# Reshaping an antibody interface against an SRPBCC family protein

The starting design is an antibody Fv that sits across the strands and adjoining loops of its target, an SRPBCC family protein from Actinomycetes.

Target sequence: MQTTLQKTGPAPADLVWERYMNPLLWTSWSPQIRGVDASDDRLRDGTTGTVHGPLAVEVTFEVLVVDEPARTWLWRAWVGPESLGLTLEHGVQDAVRGSGQRGTRTWLTVSGLAPLVLGYSPVAYLALGRLVS

Starting design: VH: DVQLQESGPSLVKPSQTLSLTCSVTGDSVSSFSVSWIRKFPGNRLEYMGYVLINGKTYYNPSLKSRISITRDTSKNQYYLDLNSVTTEDTATYYCANSSLSYWGQGTLVTVSA VL: DIVLTQSPATLSVTPGNSVSLSCRASQSVIIILHWYQQKSHESPRLLIKAAKMLVSGIPSRFSGSGSGTDFTLSINSVETEDFGMYFCQQGLTQNKTFGGGTKLEIK

Predicted starting complex, target first:
Amino acid sequence: MQTTLQKTGPAPADLVWERYMNPLLWTSWSPQIRGVDASDDRLRDGTTGTVHGPLAVEVTFEVLVVDEPARTWLWRAWVGPESLGLTLEHGVQDAVRGSGQRGTRTWLTVSGLAPLVLGYSPVAYLALGRLVS
Amino acid sequence: DVQLQESGPSLVKPSQTLSLTCSVTGDSVSSFSVSWIRKFPGNRLEYMGYVLINGKTYYNPSLKSRISITRDTSKNQYYLDLNSVTTEDTATYYCANSSLSYWGQGTLVTVSA
Amino acid sequence: DIVLTQSPATLSVTPGNSVSLSCRASQSVIIILHWYQQKSHESPRLLIKAAKMLVSGIPSRFSGSGSGTDFTLSINSVETEDFGMYFCQQGLTQNKTFGGGTKLEIK
Repeated sequence: MQTTLQKTGPAPADLVWERYMNPLLWTSWSPQIRGVDASDDRLRDGTTGTVHGPLAVEVTFEVLVVDEPARTWLWRAWVGPESLGLTLEHGVQDAVRGSGQRGTRTWLTVSGLAPLVLGYSPVAYLALGRLVS
Repeated sequence: DVQLQESGPSLVKPSQTLSLTCSVTGDSVSSFSVSWIRKFPGNRLEYMGYVLINGKTYYNPSLKSRISITRDTSKNQYYLDLNSVTTEDTATYYCANSSLSYWGQGTLVTVSA
Repeated sequence: DIVLTQSPATLSVTPGNSVSLSCRASQSVIIILHWYQQKSHESPRLLIKAAKMLVSGIPSRFSGSGSGTDFTLSINSVETEDFGMYFCQQGLTQNKTFGGGTKLEIK
């Protein structure tokens, strides 16, 4: 199953991109994340790590590609076996908001088993709103 | 710069365990994920598996329970063990980073009586 | 497992001519398809990542295209140093897989 979510907000695109690329910033826009251990300070192809969530839940991840000029990146995240994980692709674009002011559009395409995609999507949608704020 | 180098025996007898070491050196190598790949005679490449920075592993199902990938983070060394080898395990063995963008030089291991 | 089928198996070319190498996946790999060159007695060298992204230091005569299941590596005006083996590799799944290779040789 695959679904695409998007949000537009007032944050500059450079800031939104940094919020994606720096794991130390993930706690600032995703309140479920209590901490992140990553192999790199800035995400790149092959960055791996662990996201620490509530109740000592640990999510393993691997960054598959980062395209800095295009401001897109693709990664996998899983708890337990990777076969039960999600594949996630993100992008950041400059946008003109409904008011005519400059802002940023971000998008997320989530792929995986239908129950995982459907269960994650509402949480991801809220996090994307905070990301662009 | 990150450098990877494989080491271990070049000749192993059938039914023995093939054991190789990948040494990772260079700047900023405090946390590293390693993959093992082998190239058979005839130029066929096979991904063998990985170990991540959190210690989780993945093994190619074709190698089933014969393979073990482990690490010693204090030495920046990563180990491949392949049990019960046959002549069909003769190959050049490579270690690489998780994105397969940095590869070691490769080491030829021949399995022969 | 995702099977990658490369064609042709061997490609003979006169230097200066252009060539295209094909890689077809048994199921979609989105864009997570990489191209490697391997010359005799060398380790594989990453040329193109994620279908079309040219790796730093690789000559611009190399380019990649495709998405989903059909991918192409193109070499514009082949040079003598380009002869060797070319492999595609999918990195989407845990069990990463390689194509069988295309040998590029002098005509």

Binder residues carry H: for the heavy chain or L: for the light chain, and target residues have no prefix. Numbering runs sequentially along each chain and follows no antibody scheme.

The heavy chain covers a threonine-rich surface. H:Ser33 hydrogen bonds to Thr48, H:Asn54 to Thr50 and Thr60, and H:Ser98 to the backbone of Gly46. The light chain meets a hydrophobic patch of Leu64, Val65 and Leu74, and forms salt bridges from L:Lys49 to Asp45 and from L:Lys96 to Glu62.

Every structure and every shift in binding here is computed, and none is confirmed by measurement. Each variant makes one substitution in the incumbent, the best design so far, and is compared with it.

## The threonine surface and the hydrophobic patch

Does changing H:leucine 52 to phenylalanine reduce the binder's affinity for the target?

Result: Yes, predicted affinity seems to decrease. In CDR-H2, H:Leu52 rests against Thr48 and Trp78. The variant cannot be placed reliably on the target, so a poor fit for the larger, rigid ring is only a guess. Leucine stays.

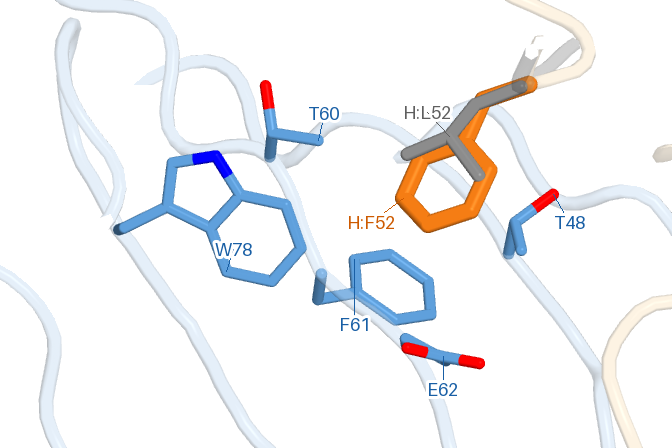
H:leucine 52 to phenylalanine near Thr48, Thr60, Glu62 and Trp78, with the old side chain gray, the new one orange and target residues blue. In every panel, a dashed line is a polar contact in that particular model; the text counts only contacts that most of the models share.

Would the L:isoleucine 32 to valine variant be a stronger or a weaker candidate for binding?

Result: Much stronger, the prediction suggests. In CDR-L1, L:Ile32 touches Leu64, Val65 and Leu74, whereas valine, one carbon smaller, keeps only Leu64. Lost contacts do not explain a gain, but isoleucine may crowd the patch. This variant becomes the incumbent.

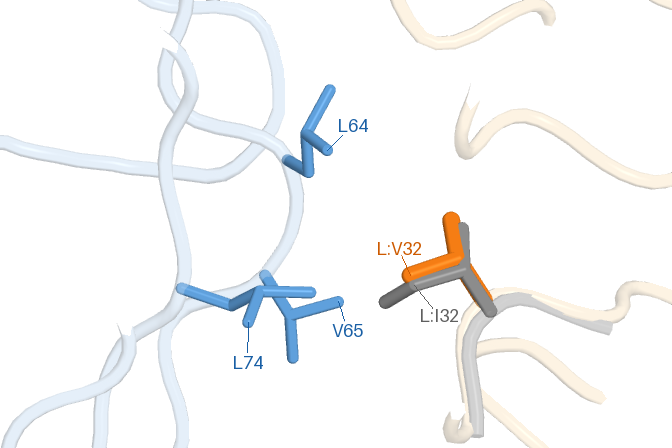
L:isoleucine 32 to valine beside Leu64, Val65 and Leu74.

Does binding rise after changing L:valine 32 to methionine?

Result: No, predicted binding falls sharply. Valine sits against Leu64, while the methionine variant yields no dependable model of the complex. Taken with isoleucine, this suggests that the site suits a short hydrophobic side chain. Valine is kept.

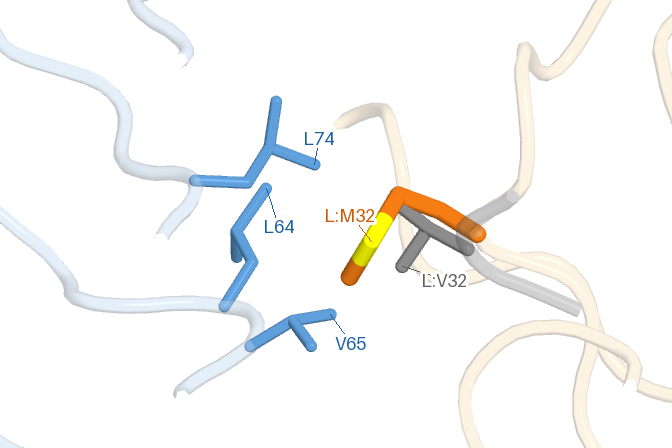
L:valine 32 to methionine, laid onto the earlier design's pose, with Leu64, Val65 and Leu74.

Would ordering the H:phenylalanine 32 to tyrosine variant give me a better binder than I have now?

Result: No, an equivalent binder is expected. Neither ring at this CDR-H1 position makes lasting contact with the target, so the added hydroxyl appears to find no partner there. H:Ile53 loses its contact with Ala38 at no evident cost. The incumbent stands.

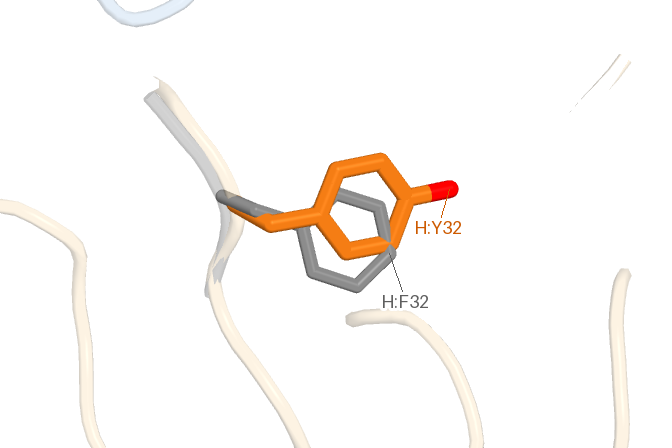
H:phenylalanine 32 to tyrosine, with no target residue close enough to draw.

Does changing H:isoleucine 53 to proline compromise binding?

Result: No, modelled binding is intact and about level. H:Ile53 in CDR-H2 lies against Ala38, Ser39, Thr48 and Gly49, while proline only grazes Ser39 and Thr48. H:Asn54 also loses its hydrogen bond to Thr60, but a new salt bridge from H:Lys56 to Glu58 may offset these losses. Isoleucine is retained.

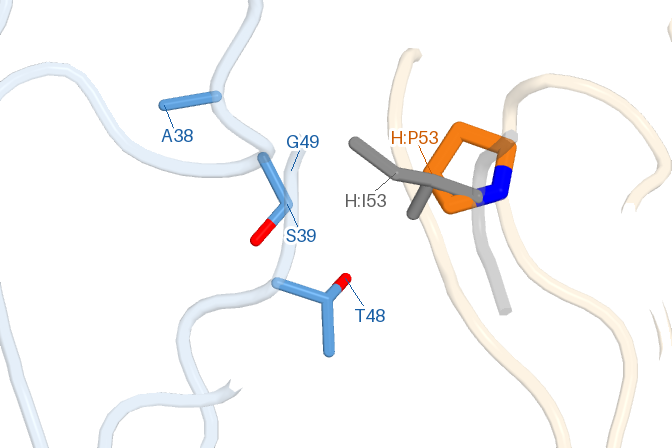
H:isoleucine 53 to proline beside Ala38, Ser39, Thr48 and Gly49.

## The light-chain loops near Glu89 and Glu82

Is binding worse or better with L:isoleucine 31 to tyrosine?

Result: Better, by prediction. L:Ile31 in CDR-L1 has no persistent contact, but tyrosine reaches Val65, Leu74 and Glu89 and hydrogen bonds to that glutamate. A ring tipped with a hydroxyl plausibly suits a hydrophobic patch bordered by an acid. The incumbent now carries L:Tyr31 and L:Val32.

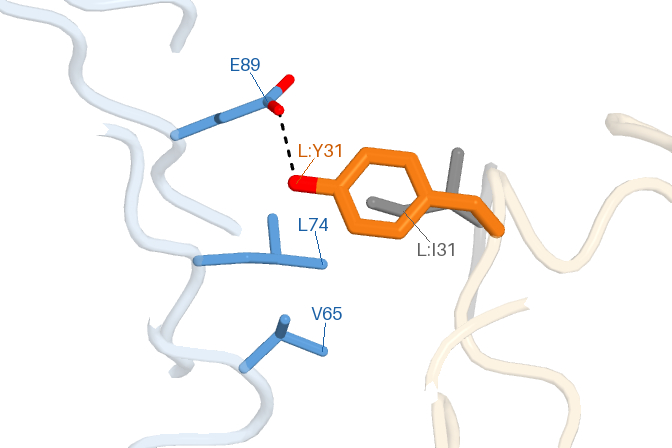
L:isoleucine 31 to tyrosine with Val65, Leu74 and Glu89.

Does changing L:glutamine 94 to threonine reduce affinity?

Result: No, computed affinity seems to increase. In CDR-L3, glutamine simply leans on Glu82. Threonine keeps that contact, adds a hydrogen bond to it and meets Trp78. In the heavy chain, H:Tyr50 now touches and hydrogen bonds to Glu62, and H:Tyr58 hydrogen bonds to Trp78. The shorter side chain may let both chains settle against the target. L:Thr94 joins the incumbent.

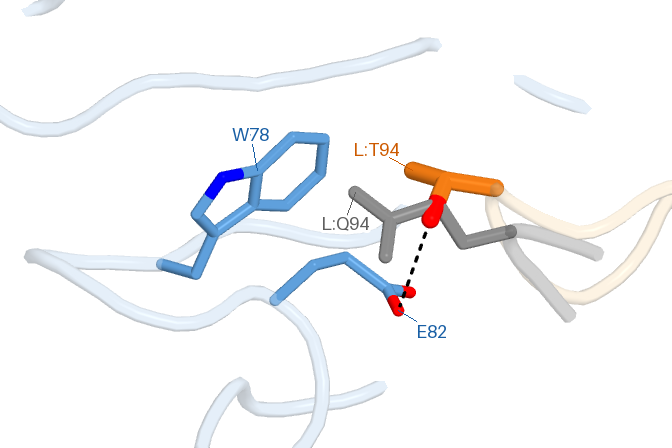
L:glutamine 94 to threonine beside Trp78 and Glu82.

## The heavy chain at Ser39, Trp78 and Glu62

Would the H:serine 31 to tyrosine variant be a stronger or a weaker candidate?

Result: Neither; it seems equivalent in the prediction. H:Ser31 in CDR-H1 rests on Ser39, which tyrosine merely brushes. The large ring appears to find no extra surface to cover, and serine stays.

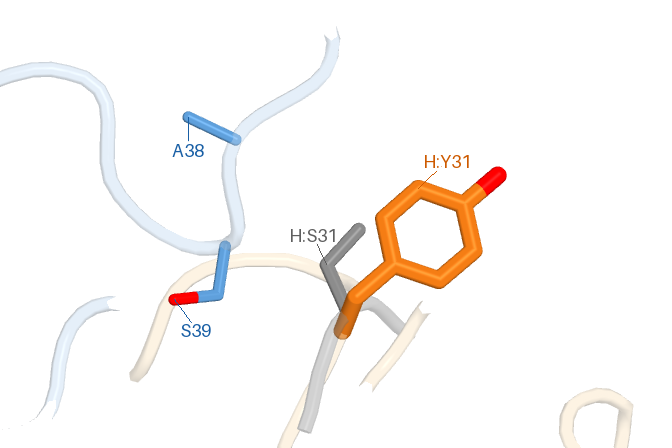
H:serine 31 to tyrosine near Ala38 and Ser39.

Does binding rise after changing H:tyrosine 58 to methionine?

Result: No, it is predicted to fall. H:Tyr58 in CDR-H2 both lies against Trp78 and hydrogen bonds to it, while methionine holds no stable contact. H:Ser33 loses its hydrogen bond to Thr48, H:Ile53 its packing there, and H:Tyr50 its packing against Glu62. The tyrosine may therefore help seat its neighbours, and it is kept.

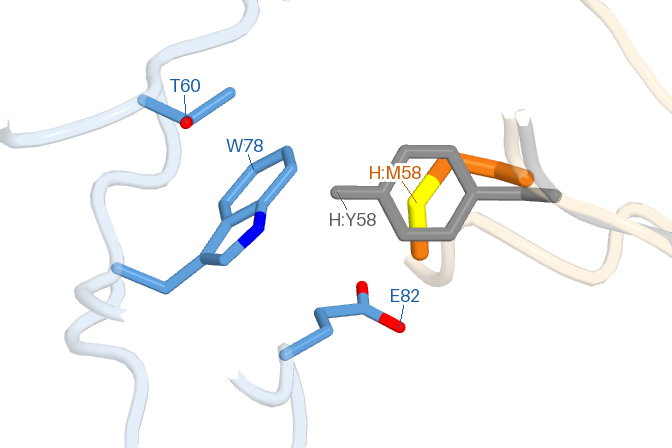
H:tyrosine 58 to methionine with Thr60, Trp78 and Glu82.

Would ordering the H:tyrosine 50 to leucine variant give me a better binder?

Result: No, a worse binder is expected. H:Tyr50 in CDR-H2 touches Glu62 and hydrogen bonds to it. Leucine is shorter and has no hydroxyl, which probably explains why it fails to engage the target. The hydrogen bond from H:Asn54 to Thr60 and the contact of L:Thr94 with Trp78 also disappear. The incumbent is unchanged.

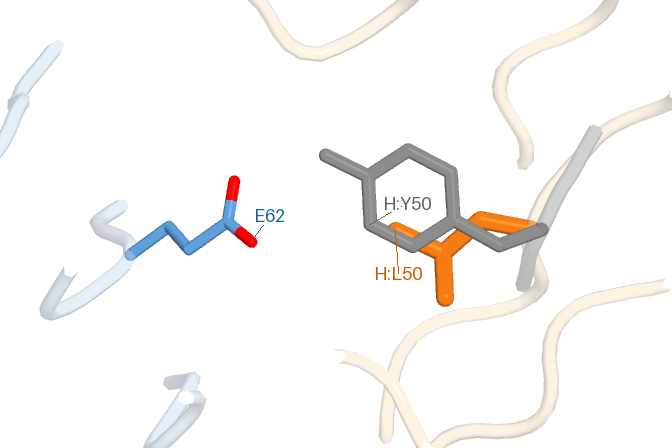
H:tyrosine 50 to leucine beside Glu62.

Does changing H:tyrosine 58 to asparagine compromise binding?

Result: Yes, modelled binding is compromised. Asparagine can form hydrogen bonds, but it keeps none of tyrosine's hold on Trp78, perhaps for lack of reach. H:Tyr50 lets go of Glu62, and L:Val32 shifts from Leu64 to Val65. Tyrosine remains.

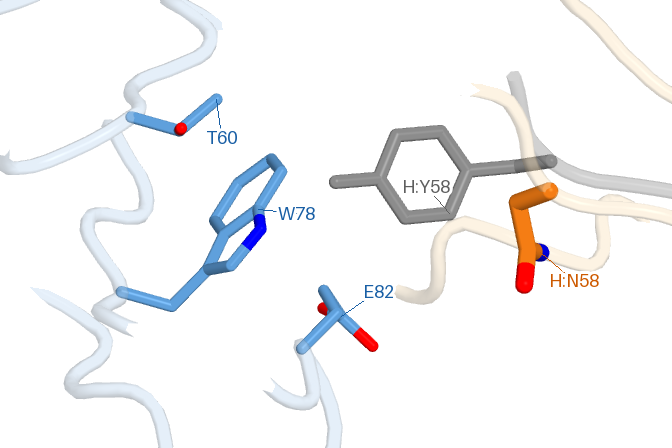
H:tyrosine 58 to asparagine near Thr60, Trp78 and Glu82.

## CDR-L1 and CDR-H2 across the strands

Is binding worse or better with L:tyrosine 31 to tryptophan?

Result: Far worse, by prediction. Tryptophan still meets Val65, Leu74 and Glu89, but the hydrogen bond to Glu89 is gone. Covering a carboxylate without giving it a partner may be costly, and the larger ring may also fit less well. L:Tyr31 stays.

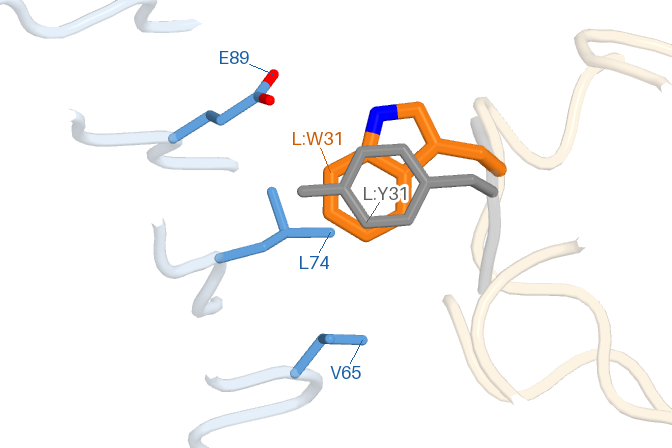
L:tyrosine 31 to tryptophan with Val65, Leu74 and Glu89.

Does changing H:tyrosine 58 to arginine reduce affinity?

Result: Yes, predicted affinity seems to decrease. Arginine can stack on aromatic rings, yet here it loses tyrosine's contact with Trp78 and finds no lasting replacement. H:Tyr50 parts from Glu62 and H:Ile53 from Thr48, and a new backbone hydrogen bond between L:Thr94 and Glu82 apparently cannot compensate. As with methionine and asparagine, the likely deficit is tyrosine's pairing of ring and hydroxyl. The incumbent holds.

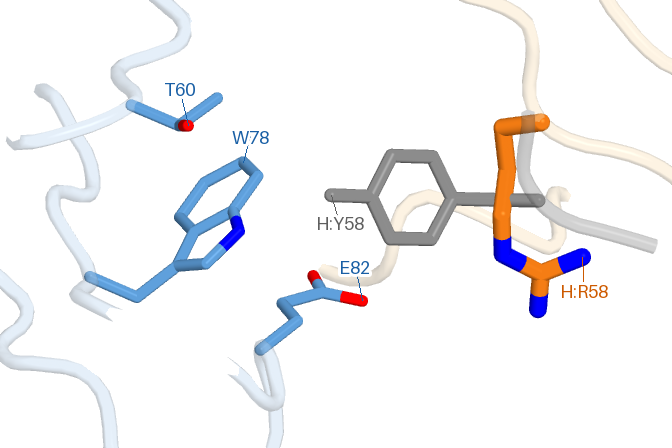
H:tyrosine 58 to arginine beside Thr60, Trp78 and Glu82.

Would the L:tyrosine 31 to arginine variant be a stronger or a weaker candidate?

Result: Neither; computed binding seems equivalent. Arginine gives up tyrosine's packing on the patch but forms a salt bridge with Glu89. Tyrosine and arginine both offer that glutamate a polar partner, while isoleucine and tryptophan do not, which suggests that this is what the position needs. With no gain, tyrosine is retained.

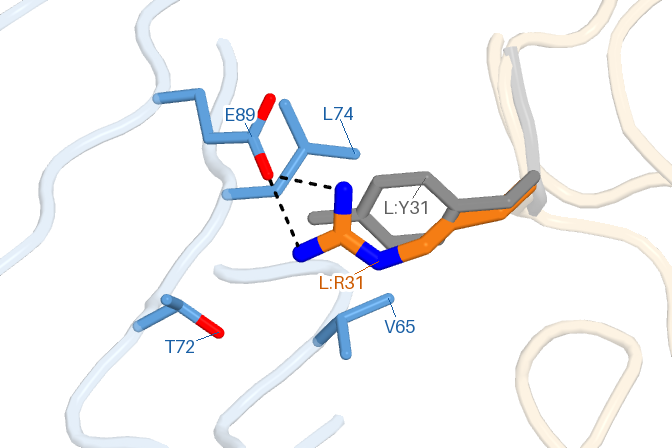
L:tyrosine 31 to arginine with Val65, Thr72, Leu74 and Glu89.

Does binding rise after changing H:isoleucine 53 to arginine?

Result: No, predicted binding falls steeply. Arginine touches Ser39 and hydrogen bonds to the backbone of Ala38, but loses isoleucine's contacts with Thr48 and Gly49. H:Tyr50 releases Glu62, and H:Asn54 loses its bond to Thr60. Proline sheds packing and that same bond without penalty, so arginine's bulk or charge, or the disruption at Glu62, is the likelier cause. Isoleucine stays.

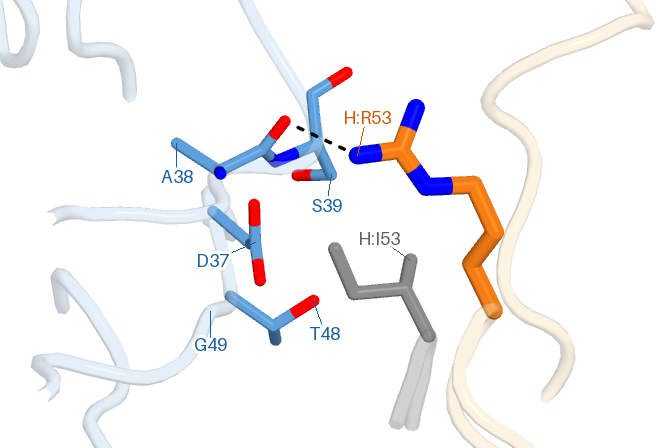
H:isoleucine 53 to arginine near Asp37, Ala38, Ser39, Thr48 and Gly49.

## CDR-L3 beside Arg76

Would ordering the L:threonine 94 to tyrosine variant give me a better binder?

Result: No, the prediction is a worse binder. Tyrosine keeps contact with Trp78 and Glu82 and extends to Arg76, but lacks threonine's hydrogen bond to Glu82. H:Tyr50 comes away from Glu62, and H:Lys56 trades a hydrogen bond to Thr60 for simple packing. Like glutamine, tyrosine may be too long for the arrangement that threonine allows. Threonine is kept.

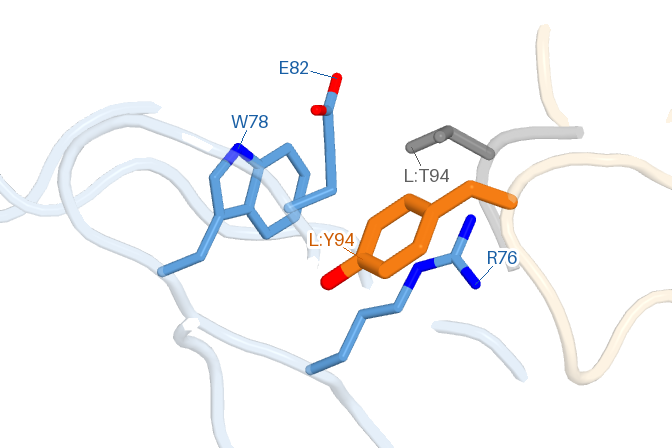
L:threonine 94 to tyrosine with Arg76, Trp78 and Glu82.

Does changing L:leucine 92 to asparagine compromise binding?

Result: Yes, binding is predicted to suffer. Both side chains only skim Leu64, Arg76 and Glu82 from CDR-L3, so the contacts do not explain the decline. Leucine remains.

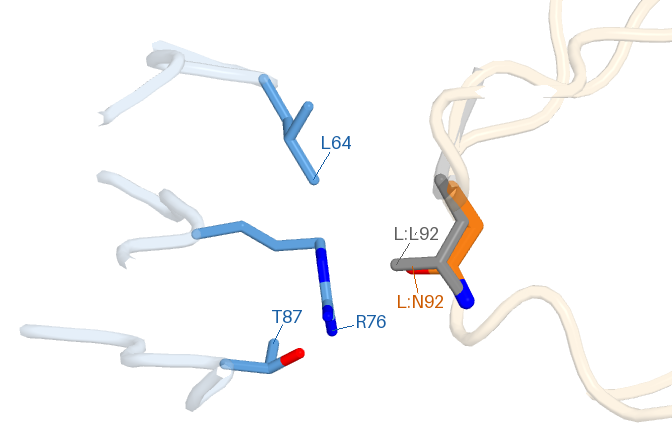
L:leucine 92 to asparagine near Leu64, Arg76 and Thr87.

## The whole interface

The best design combines L:isoleucine 31 to tyrosine, L:isoleucine 32 to valine and L:glutamine 94 to threonine. It is predicted to bind far better than the starting design, and its interface is modelled with confidence.

Final design: VH: DVQLQESGPSLVKPSQTLSLTCSVTGDSVSSFSVSWIRKFPGNRLEYMGYVLINGKTYYNPSLKSRISITRDTSKNQYYLDLNSVTTEDTATYYCANSSLSYWGQGTLVTVSA VL: DIVLTQSPATLSVTPGNSVSLSCRASQSVIYVLHWYQQKSHESPRLLIKAAKMLVSGIPSRFSGSGSGTDFTLSINSVETEDFGMYFCQQGLTTNKTFGGGTKLEIK

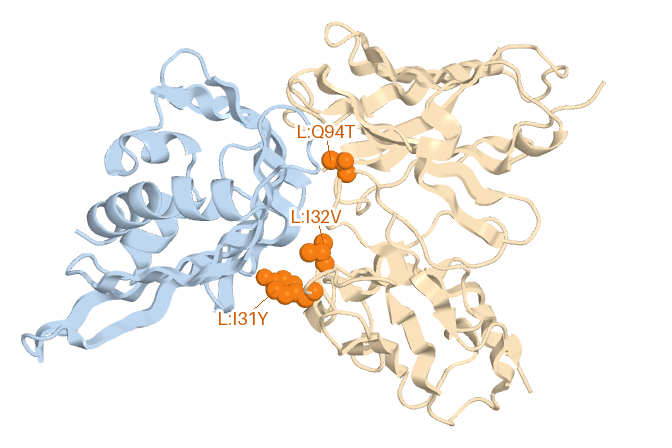
The whole final complex, with the target pale blue, the binder pale orange and the side chains that differ from the start as orange spheres.

The predictions favor a binder that gives the target's glutamates polar partners while fitting compactly against its hydrophobic patch. In the light chain, that means tyrosine or arginine at L:31 for Glu89, a small valine at L:32 against Leu64, and threonine at L:94 for Glu82 and Trp78. Leucine is preferred to asparagine at L:92, for reasons that are unclear.

In the heavy chain, they favor tyrosine at H:50 for Glu62 and at H:58 for Trp78, with leucine at H:52 and isoleucine or proline at H:53 near Thr48. Tyrosine at H:31 or H:32 adds nothing evident. The lysine salt bridges to Asp45 and Glu62 and the hydrogen bonds of H:Ser33, H:Asn54 and H:Ser98 appear in both the starting and final models, though no variant substitutes those residues.

The predictions argue against replacing H:Tyr50 or H:Tyr58, and against adding bulk at H:52, H:53, L:32 or L:94. The largest predicted losses come from methionine at L:32, arginine at H:53 and tryptophan at L:31, which covers Glu89 without hydrogen bonding to it.